# A nanobody at a greasy strand edge: the SecDF P1 head subdomain

Some protein surfaces ask for two things at once. On this target, the P1 head subdomain of SecDF from Candidimonas, oily residues (P20, P22, I23, L27, F28, L88) lie beside positive charges (K25, R26, R93). Strand backbone is also exposed and can hydrogen-bond with a partner. A binder must cover the oil, satisfy the polar backbone and live with the charge. SecDF helps bacteria export proteins across their membrane.

Every structure and ranking described here was computed, and none was measured.

The binder is a nanobody, a single antibody domain that makes contact mainly through three loops, CDR1 to CDR3. Residues are numbered sequentially along each chain as shown.

Target sequence: MATIVEFRLAQAQPANNLMPLPIGKRLFYYFPVPVLTGADLDWAVPRKTGQGQPFVHIKFNQKGAQRLAELTQRNKGRWLLITVNGNLEAGPRIGDPIDNGIIDMATNTDSEAARFAGELNGSVHRETSLR

Starting nanobody: QVQLQESGGGLVQAGGSLRLSCAASGRISSDSSIGWFRQAPGKEREFVATVGGDDDEIVYADFVKGRFTLSRDNAKNMVYLQMNSLKPEDTAVYYCGARDADYGDDIRVRGTYWGQGTQVTVSS

Co-folded model of the target and the binder:
Amino acid sequence: MATIVEFRLAQAQPANNLMPLPIGKRLFYYFPVPVLTGADLDWAVPRKTGQGQPFVHIKFNQKGAQRLAELTQRNKGRWLLITVNGNLEAGPRIGDPIDNGIIDMATNTDSEAARFAGELNGSVHRETSLR
Amino acid sequence: QVQLQESGGGLVQAGGSLRLSCAASGRISSDSSIGWFRQAPGKEREFVATVGGDDDEIVYADFVKGRFTLSRDNAKNMVYLQMNSLKPEDTAVYYCGARDADYGDDIRVRGTYWGQGTQVTVSS
Repeated sequence: MATIVEFRLAQAQPANNLMPLPIGKRLFYYFPVPVLTGADLDWAVPRKTGQGQPFVHIKFNQKGAQRLAELTQRNKGRWLLITVNGNLEAGPRIGDPIDNGIIDMATNTDSEAARFAGELNGSVHRETSLR
Repeated sequence: QVQLQESGGGLVQAGGSLRLSCAASGRISSDSSIGWFRQAPGKEREFVATVGGDDDEIVYADFVKGRFTLSRDNAKNMVYLQMNSLKPEDTAVYYCGARDADYGDDIRVRGTYWGQGTQVTVSS
């Protein structure tokens, strides 16, 4: 029932204190401490582009958006790995800084977008005992 | 849909050997990876060895240090892990795992598949 969403930085080159993660034919190295979690999210919705490409529109809350802007400014060229309950689901590559608190994450099908959005939303407000 | 089934686990004395087998059924894309992971009590599941979909490039975790060898029989959709010089710290549940993903600029995971696991216990 509880959904745990975590965001971790990763890169293609090994370094001290990074953990190896095989993805397809490549070996990536990730920072073990999450840089963002489900607590930084506001909501997520499945959408399509005008050309029919499905994606998930991920909105961060105010604190999460500020953290996202800071980390994307400092980590260009790295990946932002997204796990749900420990399972890797996506890893957008960090390009230009994101200062609007929005990640659009392409998916292969409408069903994948709906499922991923549902998982992301399930991590929001899971326990309201602290901020 | 991919189904994975492990076999070959058991109890062995330190210094001994075991060979794990993973039978894969269903369609796996040529860009997928498949391999072995392990989880000891109270620890996170960790990578042991993997191989890419249609090439033979094998990647091993640093702790393996030549003691384990991954091999694959593509005709039978089988993946094997030969484990030699076993130590008590190798005691864990070993899982066959496969990840089907696109990894161009962005990483997009289509699916992650796990077997049920097979127990390996190394006694001193």

In the starting model, CDR3 did most of the work. Y103 lay over I23 to R26, I107 packed on I23, F28, W79 and G91, and V109 packed on L88 and E89. D105 formed a salt bridge with R93, and R99 hydrogen-bonded to the backbone of P22. CDR1 and CDR2 contributed less, with S33 on G24, T50 on P22 and V59 on L27. This design was the first template, the running best against which each mutant was compared.

## CDR3 along L88 and E89

The first mutant combined S to K at position 32, in CDR1, with V to D at position 109, in CDR3. It ranked far worse than the template, which was kept. S32 had only grazed G24, while V109 had packed on L88 and E89 and shared a backbone-to-backbone hydrogen bond with E89. The mutant had no reliable predicted placement, so its new contacts cannot be read. One plausible reason is that D109 brought a negative charge close to E89.

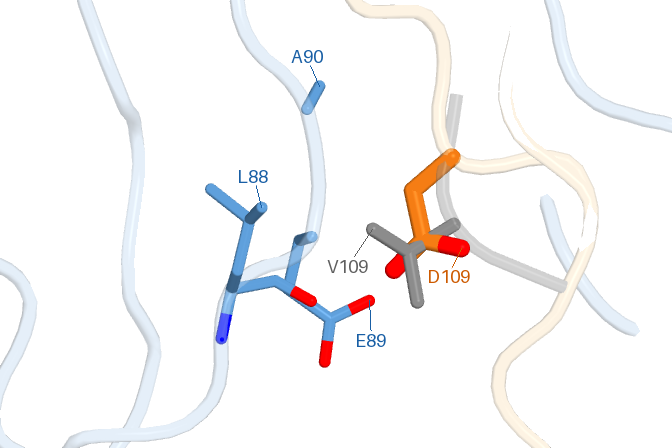
V to D at position 109, near target residues L88, E89 and A90; the old side chain is gray, the new one orange and the target blue. Each close-up shows one of several predicted models, with close polar atoms joined by dashes; only those that persist from model to model count as bonds in the text.

The second mutant carried D to V at position 106 and V to T at position 109, both in CDR3. It too was a far poorer predicted binder, and the template stood. D106 had packed on P92, and its side chain had hydrogen-bonded to the backbone of R93; V109 had its contacts with L88 and E89. Again no dependable pose emerged. Valine at 106 cannot make that side-chain hydrogen bond, which may have contributed, but the two substitutions were not separated.

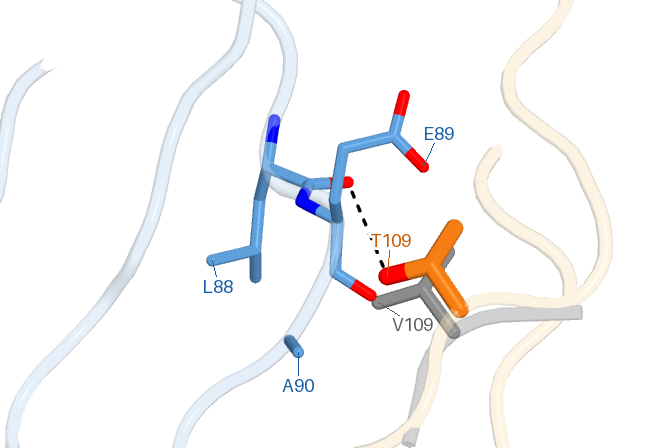
V to T at position 109, with target residues L88, E89 and A90.

Next came V to N at position 109 with T to L at position 112, near the end of CDR3. The mutant ranked far worse, leaving the template unchanged. T112 had touched L88 only lightly, so the more substantial contact at stake was V109's. The model gave no trustworthy arrangement for either new residue. Asparagine's polarity probably suited the oily side chain of L88 poorly, though the leucine may also have mattered.

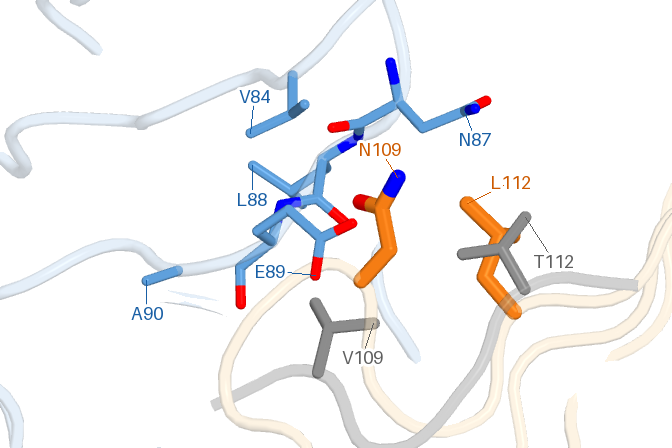
V to N at position 109 and T to L at position 112, laid onto the earlier design's pose, with V84, N87, L88, E89 and A90 of the target.

## CDR1 and CDR2 over P22 to R26

The following mutant paired S to N at position 33, in CDR1, with G to F at position 52, in CDR2. It was a far better predicted binder and became the new template. S33 had packed on G24; N33 packed on P22 and hydrogen-bonded to G24 through both side chain and backbone. G52 had merely brushed K25, whereas F52 packed on P22, G24, K25 and R26. The backbone bond between V109 and E89 disappeared, evidently at a tolerable cost. The broad aromatic surface of F52 probably helped, but the pair shares the credit.

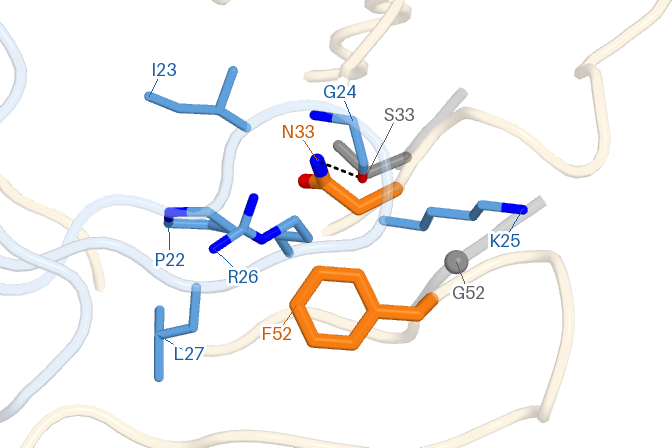
S to N at position 33 and G to F at position 52, with target residues P22, I23, G24, K25, R26 and L27.

## CDR3 over I23 and F28

Two more CDR3 substitutions followed: Y to F at position 103 and T to V at position 112. This mutant ranked better than the template and replaced it. Y103 had hydrogen-bonded to K25 and packed on K25 and R26. F103 gave up that bond and packed on I23, G24, R26 and F28, while V112 made only light contact with N87 and L88. Losing a polar hydroxyl probably suited the oily surroundings of I23 and F28, although the effect of V112 was not isolated.

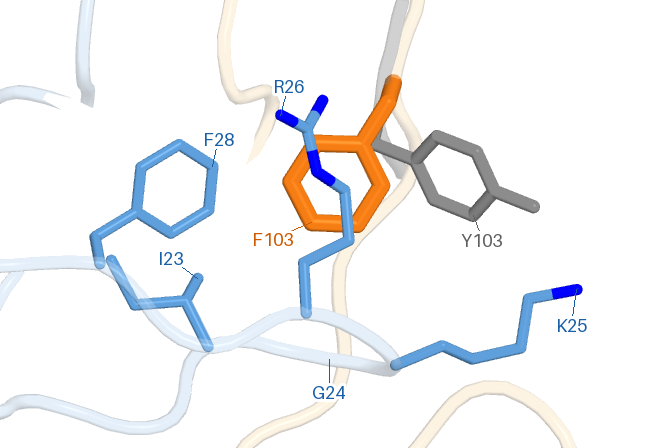
Y to F at position 103, with target residues I23, G24, K25, R26 and F28.

The next mutant had T to S at position 50, in CDR2, and A to L at position 101, in CDR3. It was a far poorer predicted binder, so the template remained. S50 still packed on P22, as T50 had, and L101 packed on I23, which A101 had only skimmed. Elsewhere, D31 lost its salt bridge with K25, and N33 lost its hydrogen bond to the backbone of P22. The larger leucine may have disturbed the fit, but the contacts do not settle the matter.

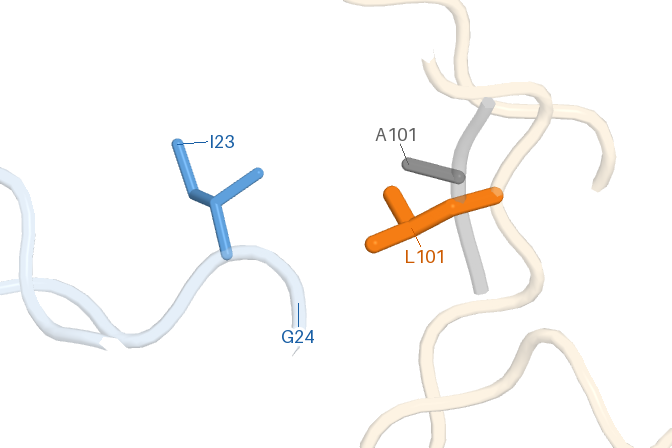
A to L at position 101, with target residues I23 and G24.

## CDR1 around K25, and the middle of CDR3

A mutant with D to F at position 31, in CDR1, and R to W at position 99, in CDR3, was then modelled. It ranked far worse, and the template was retained. D31 had formed a salt bridge with K25; F31 had no steady contact with the target. R99 had hydrogen-bonded to the backbone of P22 and, through its own backbone, to G24, but W99 only grazed those residues. An uncharged phenylalanine could not replace the ionic contact, a likely part of the loss.

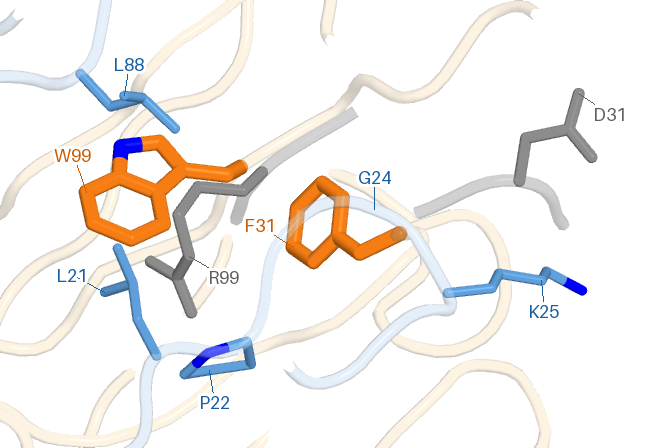
D to F at position 31 and R to W at position 99, with target residues L21, P22, G24, K25 and L88.

Then A to P at position 101 was joined with V to I at position 109, both in CDR3. The result was a far poorer predicted binder than the template, which was not replaced. A101 had touched I23 and G24 lightly, and V109 had packed on L88 and E89. No settled pose was predicted for the mutant. Isoleucine is as oily as valine and only slightly larger, so the known contacts do not explain the size of the drop.

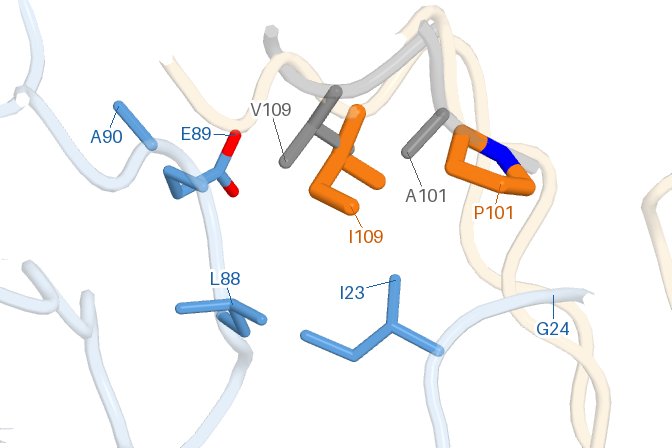
A to P at position 101 and V to I at position 109, with target residues I23, G24, L88, E89 and A90.

The next pair was D to W at position 31, in CDR1, and R to Y at position 110, in CDR3. This mutant ranked far worse, and the template carried on. W31 lost D31's contact with K25, salt bridge included. Y110 packed on N108, where R110 had made only slight contact with N108 and E112. N33 also lost its backbone-to-backbone bond with G24. The gain at N108 apparently did not make up for these losses, among them the charge pairing with K25.

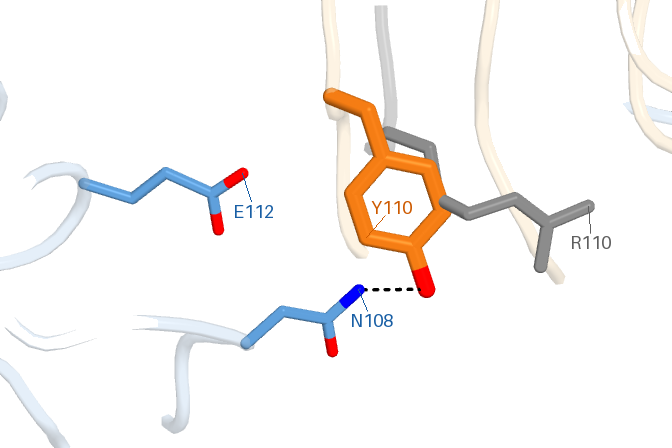
R to Y at position 110, with target residues N108 and E112.

Another mutant combined F to V at position 52, in CDR2, with A to P at position 101, in CDR3. It was a far poorer predicted binder, and the template held its place. F52 had packed on P22, K25 and R26; V52 reached only K25 and L27. P101 packed on G24, yet N33 lost its side-chain bond to the backbone of P22, and D31 its salt bridge with K25. Valine's smaller, non-aromatic side chain probably covered too little surface, though P101 may share the blame.

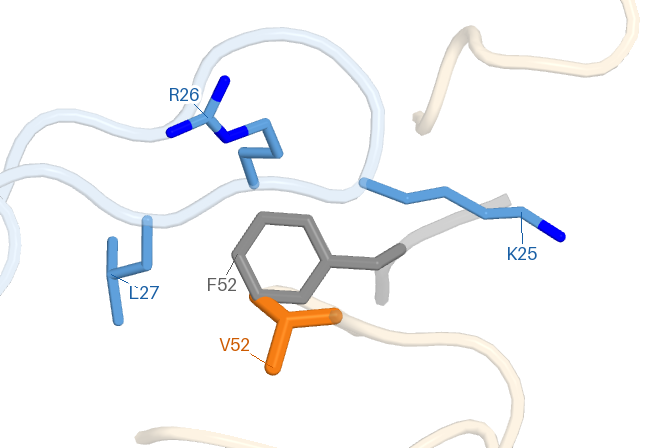
F to V at position 52, the old binder laid onto the new pose, with target residues K25, R26 and L27.

## Positions 28 and 99

I to L at position 28, in CDR1, was next combined with R to I at position 99, in CDR3. The mutant ranked better and became the template. Position 28 had no steady contact with the target before or after. R99 had hydrogen-bonded to the backbone of P22; I99 lost that bond, packed on I23 and kept the backbone-to-backbone bond with G24. An oily side chain probably suits I23 better than a charged one, but the contribution of L28 remains unknown.

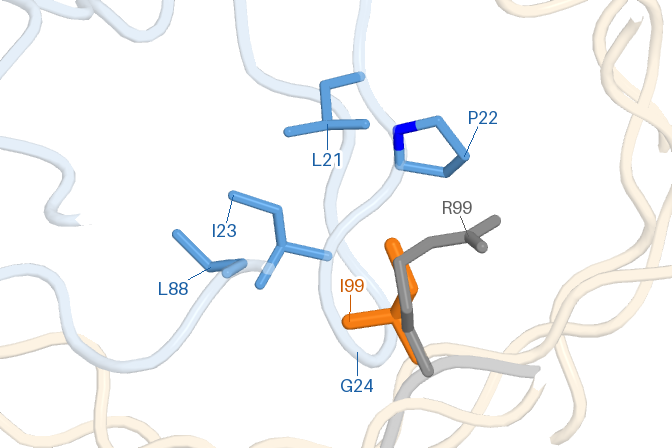
R to I at position 99, with target residues L21, P22, I23, G24 and L88.

The mutant that followed had tryptophan at two CDR3 positions, I to W at 99 and V to W at 109. It was a far poorer predicted binder, and the template was kept. I99 had packed on I23 and V109 on L88 and E89, but the mutant's position on the target could not be predicted reliably. Tryptophan is much larger than either original residue, so crowding at one or both sites is a reasonable inference.

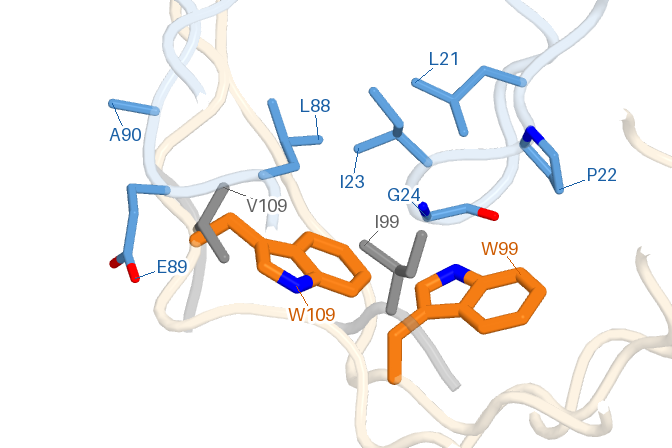
I to W at position 99 and V to W at position 109, with target residues L21, P22, I23, G24, L88, E89 and A90.

## The rim: K25 and the N108 loop

D to N at position 31, in CDR1, was paired with D to E at position 54, in CDR2. The mutant ranked about level with the template, which was left in place. N31 lost D31's salt bridge and backbone bond with K25 but still packed on that lysine. E54 no longer held the steady contact with K25 that D54 had made, while A101 now packed on I23. The charge pairing at K25 therefore seems helpful at most, not essential.

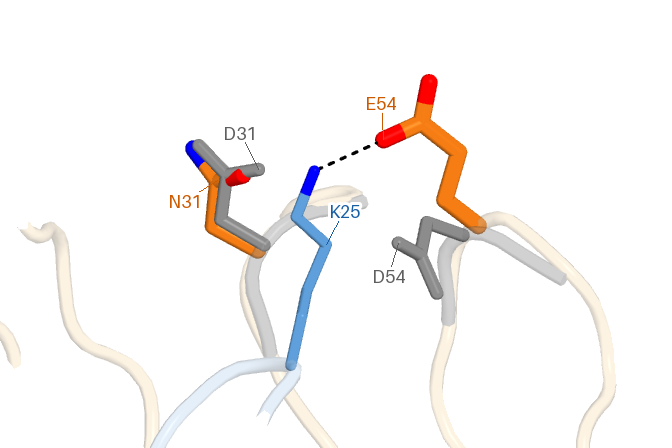
D to N at position 31 and D to E at position 54, with target residue K25.

S to T at position 32, in CDR1, and R to T at position 108, in CDR3, came next. This mutant ranked worse, so the template did not change. Both new threonines touched the target as lightly as their predecessors, T32 at G24 and K25, T108 around M105 to N108. The clearer changes were indirect: D31 lost its salt bridge with K25, and N33 its packing on P22 and its hydrogen bond to that residue's backbone. New backbone bonds from S30 and G53 to K25 evidently did not compensate.

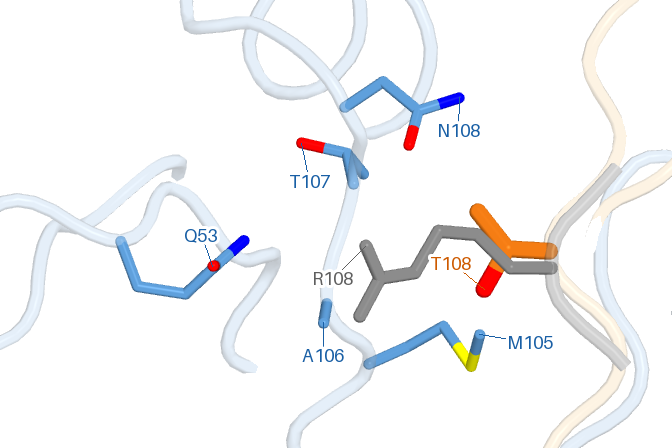
R to T at position 108, with target residues Q53, M105, A106, T107 and N108.

## Positions 33, 52 and 99 together

One mutant joined F to G at position 52, in CDR2, with I to R at position 99, in CDR3. It was a far poorer predicted binder, and the template stayed. F52 had packed on P22, K25, R26 and L27, and I99 on I23. No convincing pose was found for the pair. Since R99 had served in an earlier template that contained F52, the loss of the aromatic ring may have weighed more heavily, though this is not proof.

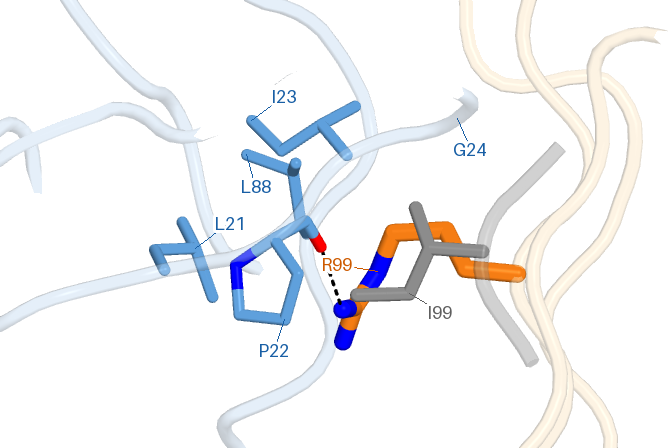
I to R at position 99, with target residues L21, P22, I23, G24 and L88.

The last mutant carried N to S at position 33, in CDR1, and F to G at position 52, in CDR2, restoring the starting residues at both. It ranked far worse, and the template was unchanged. S33 kept its hydrogen bonds with G24 but lost N33's contacts with P22, and G52 had no steady contact at all. D31 and D54 also lost their contacts with K25. Glycine has no side chain to cover the oily surface, a probable cause of much of the loss.

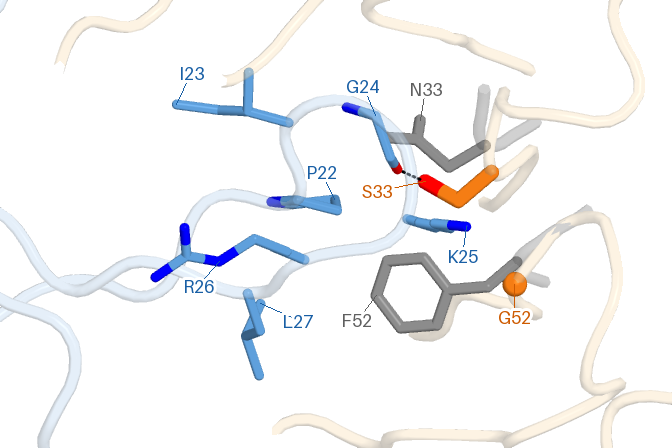
N to S at position 33 and F to G at position 52, with target residues P22, I23, G24, K25, R26 and L27.

## The best design and what the site wants

The best predicted binder was the mutant that introduced L28 and I99. It also carried N33, F52, F103 and V112, and it ranked far better than the starting design.

Final nanobody: QVQLQESGGGLVQAGGSLRLSCAASGRLSSDSNIGWFRQAPGKEREFVATVFGDDDEIVYADFVKGRFTLSRDNAKNMVYLQMNSLKPEDTAVYYCGAIDADFGDDIRVRGVYWGQGTQVTVSS

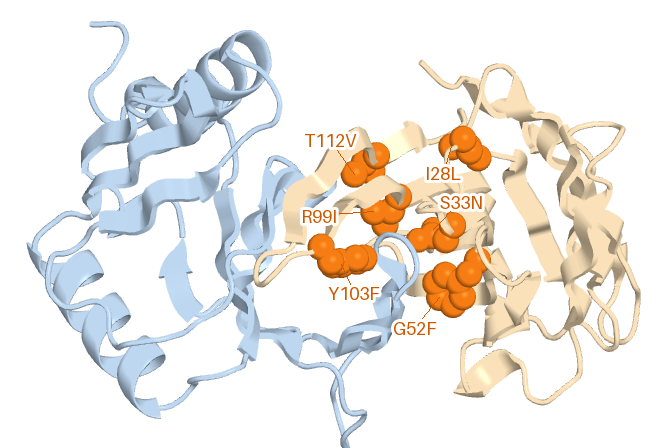
The whole final complex, with the target pale blue, the binder pale orange and the side chains that differ from the start shown as orange spheres.

The predictions favor a binder that covers P22 to F28 with oily and aromatic side chains while hydrogen-bonding to the strand backbone. Position 52 wants a large aromatic: phenylalanine arrived with a large gain, and valine and glycine lost heavily, always alongside another change. Position 33 favors asparagine, whose side chain can reach the backbone of P22 and G24. Position 103 favors phenylalanine over tyrosine, and position 99 isoleucine over arginine, with tryptophan best avoided there; these preferences, too, come from paired substitutions.

Along L88 and E89, valine at 109 is the safest choice. Aspartate, threonine, asparagine, isoleucine and tryptophan all accompanied large losses, but never alone. Valine at 112 was acceptable beside it. Small alanine at 101 is also favored, since leucine and proline both appeared in poorer mutants.

Near K25, aspartate or asparagine at 31 seems suitable, while bulky aromatics there are a risk. D105, D106 and I107 complete the predicted interface by contacting W79, P92, R93 and G91, but they were hardly tested, so keeping them is caution more than a demonstrated rule.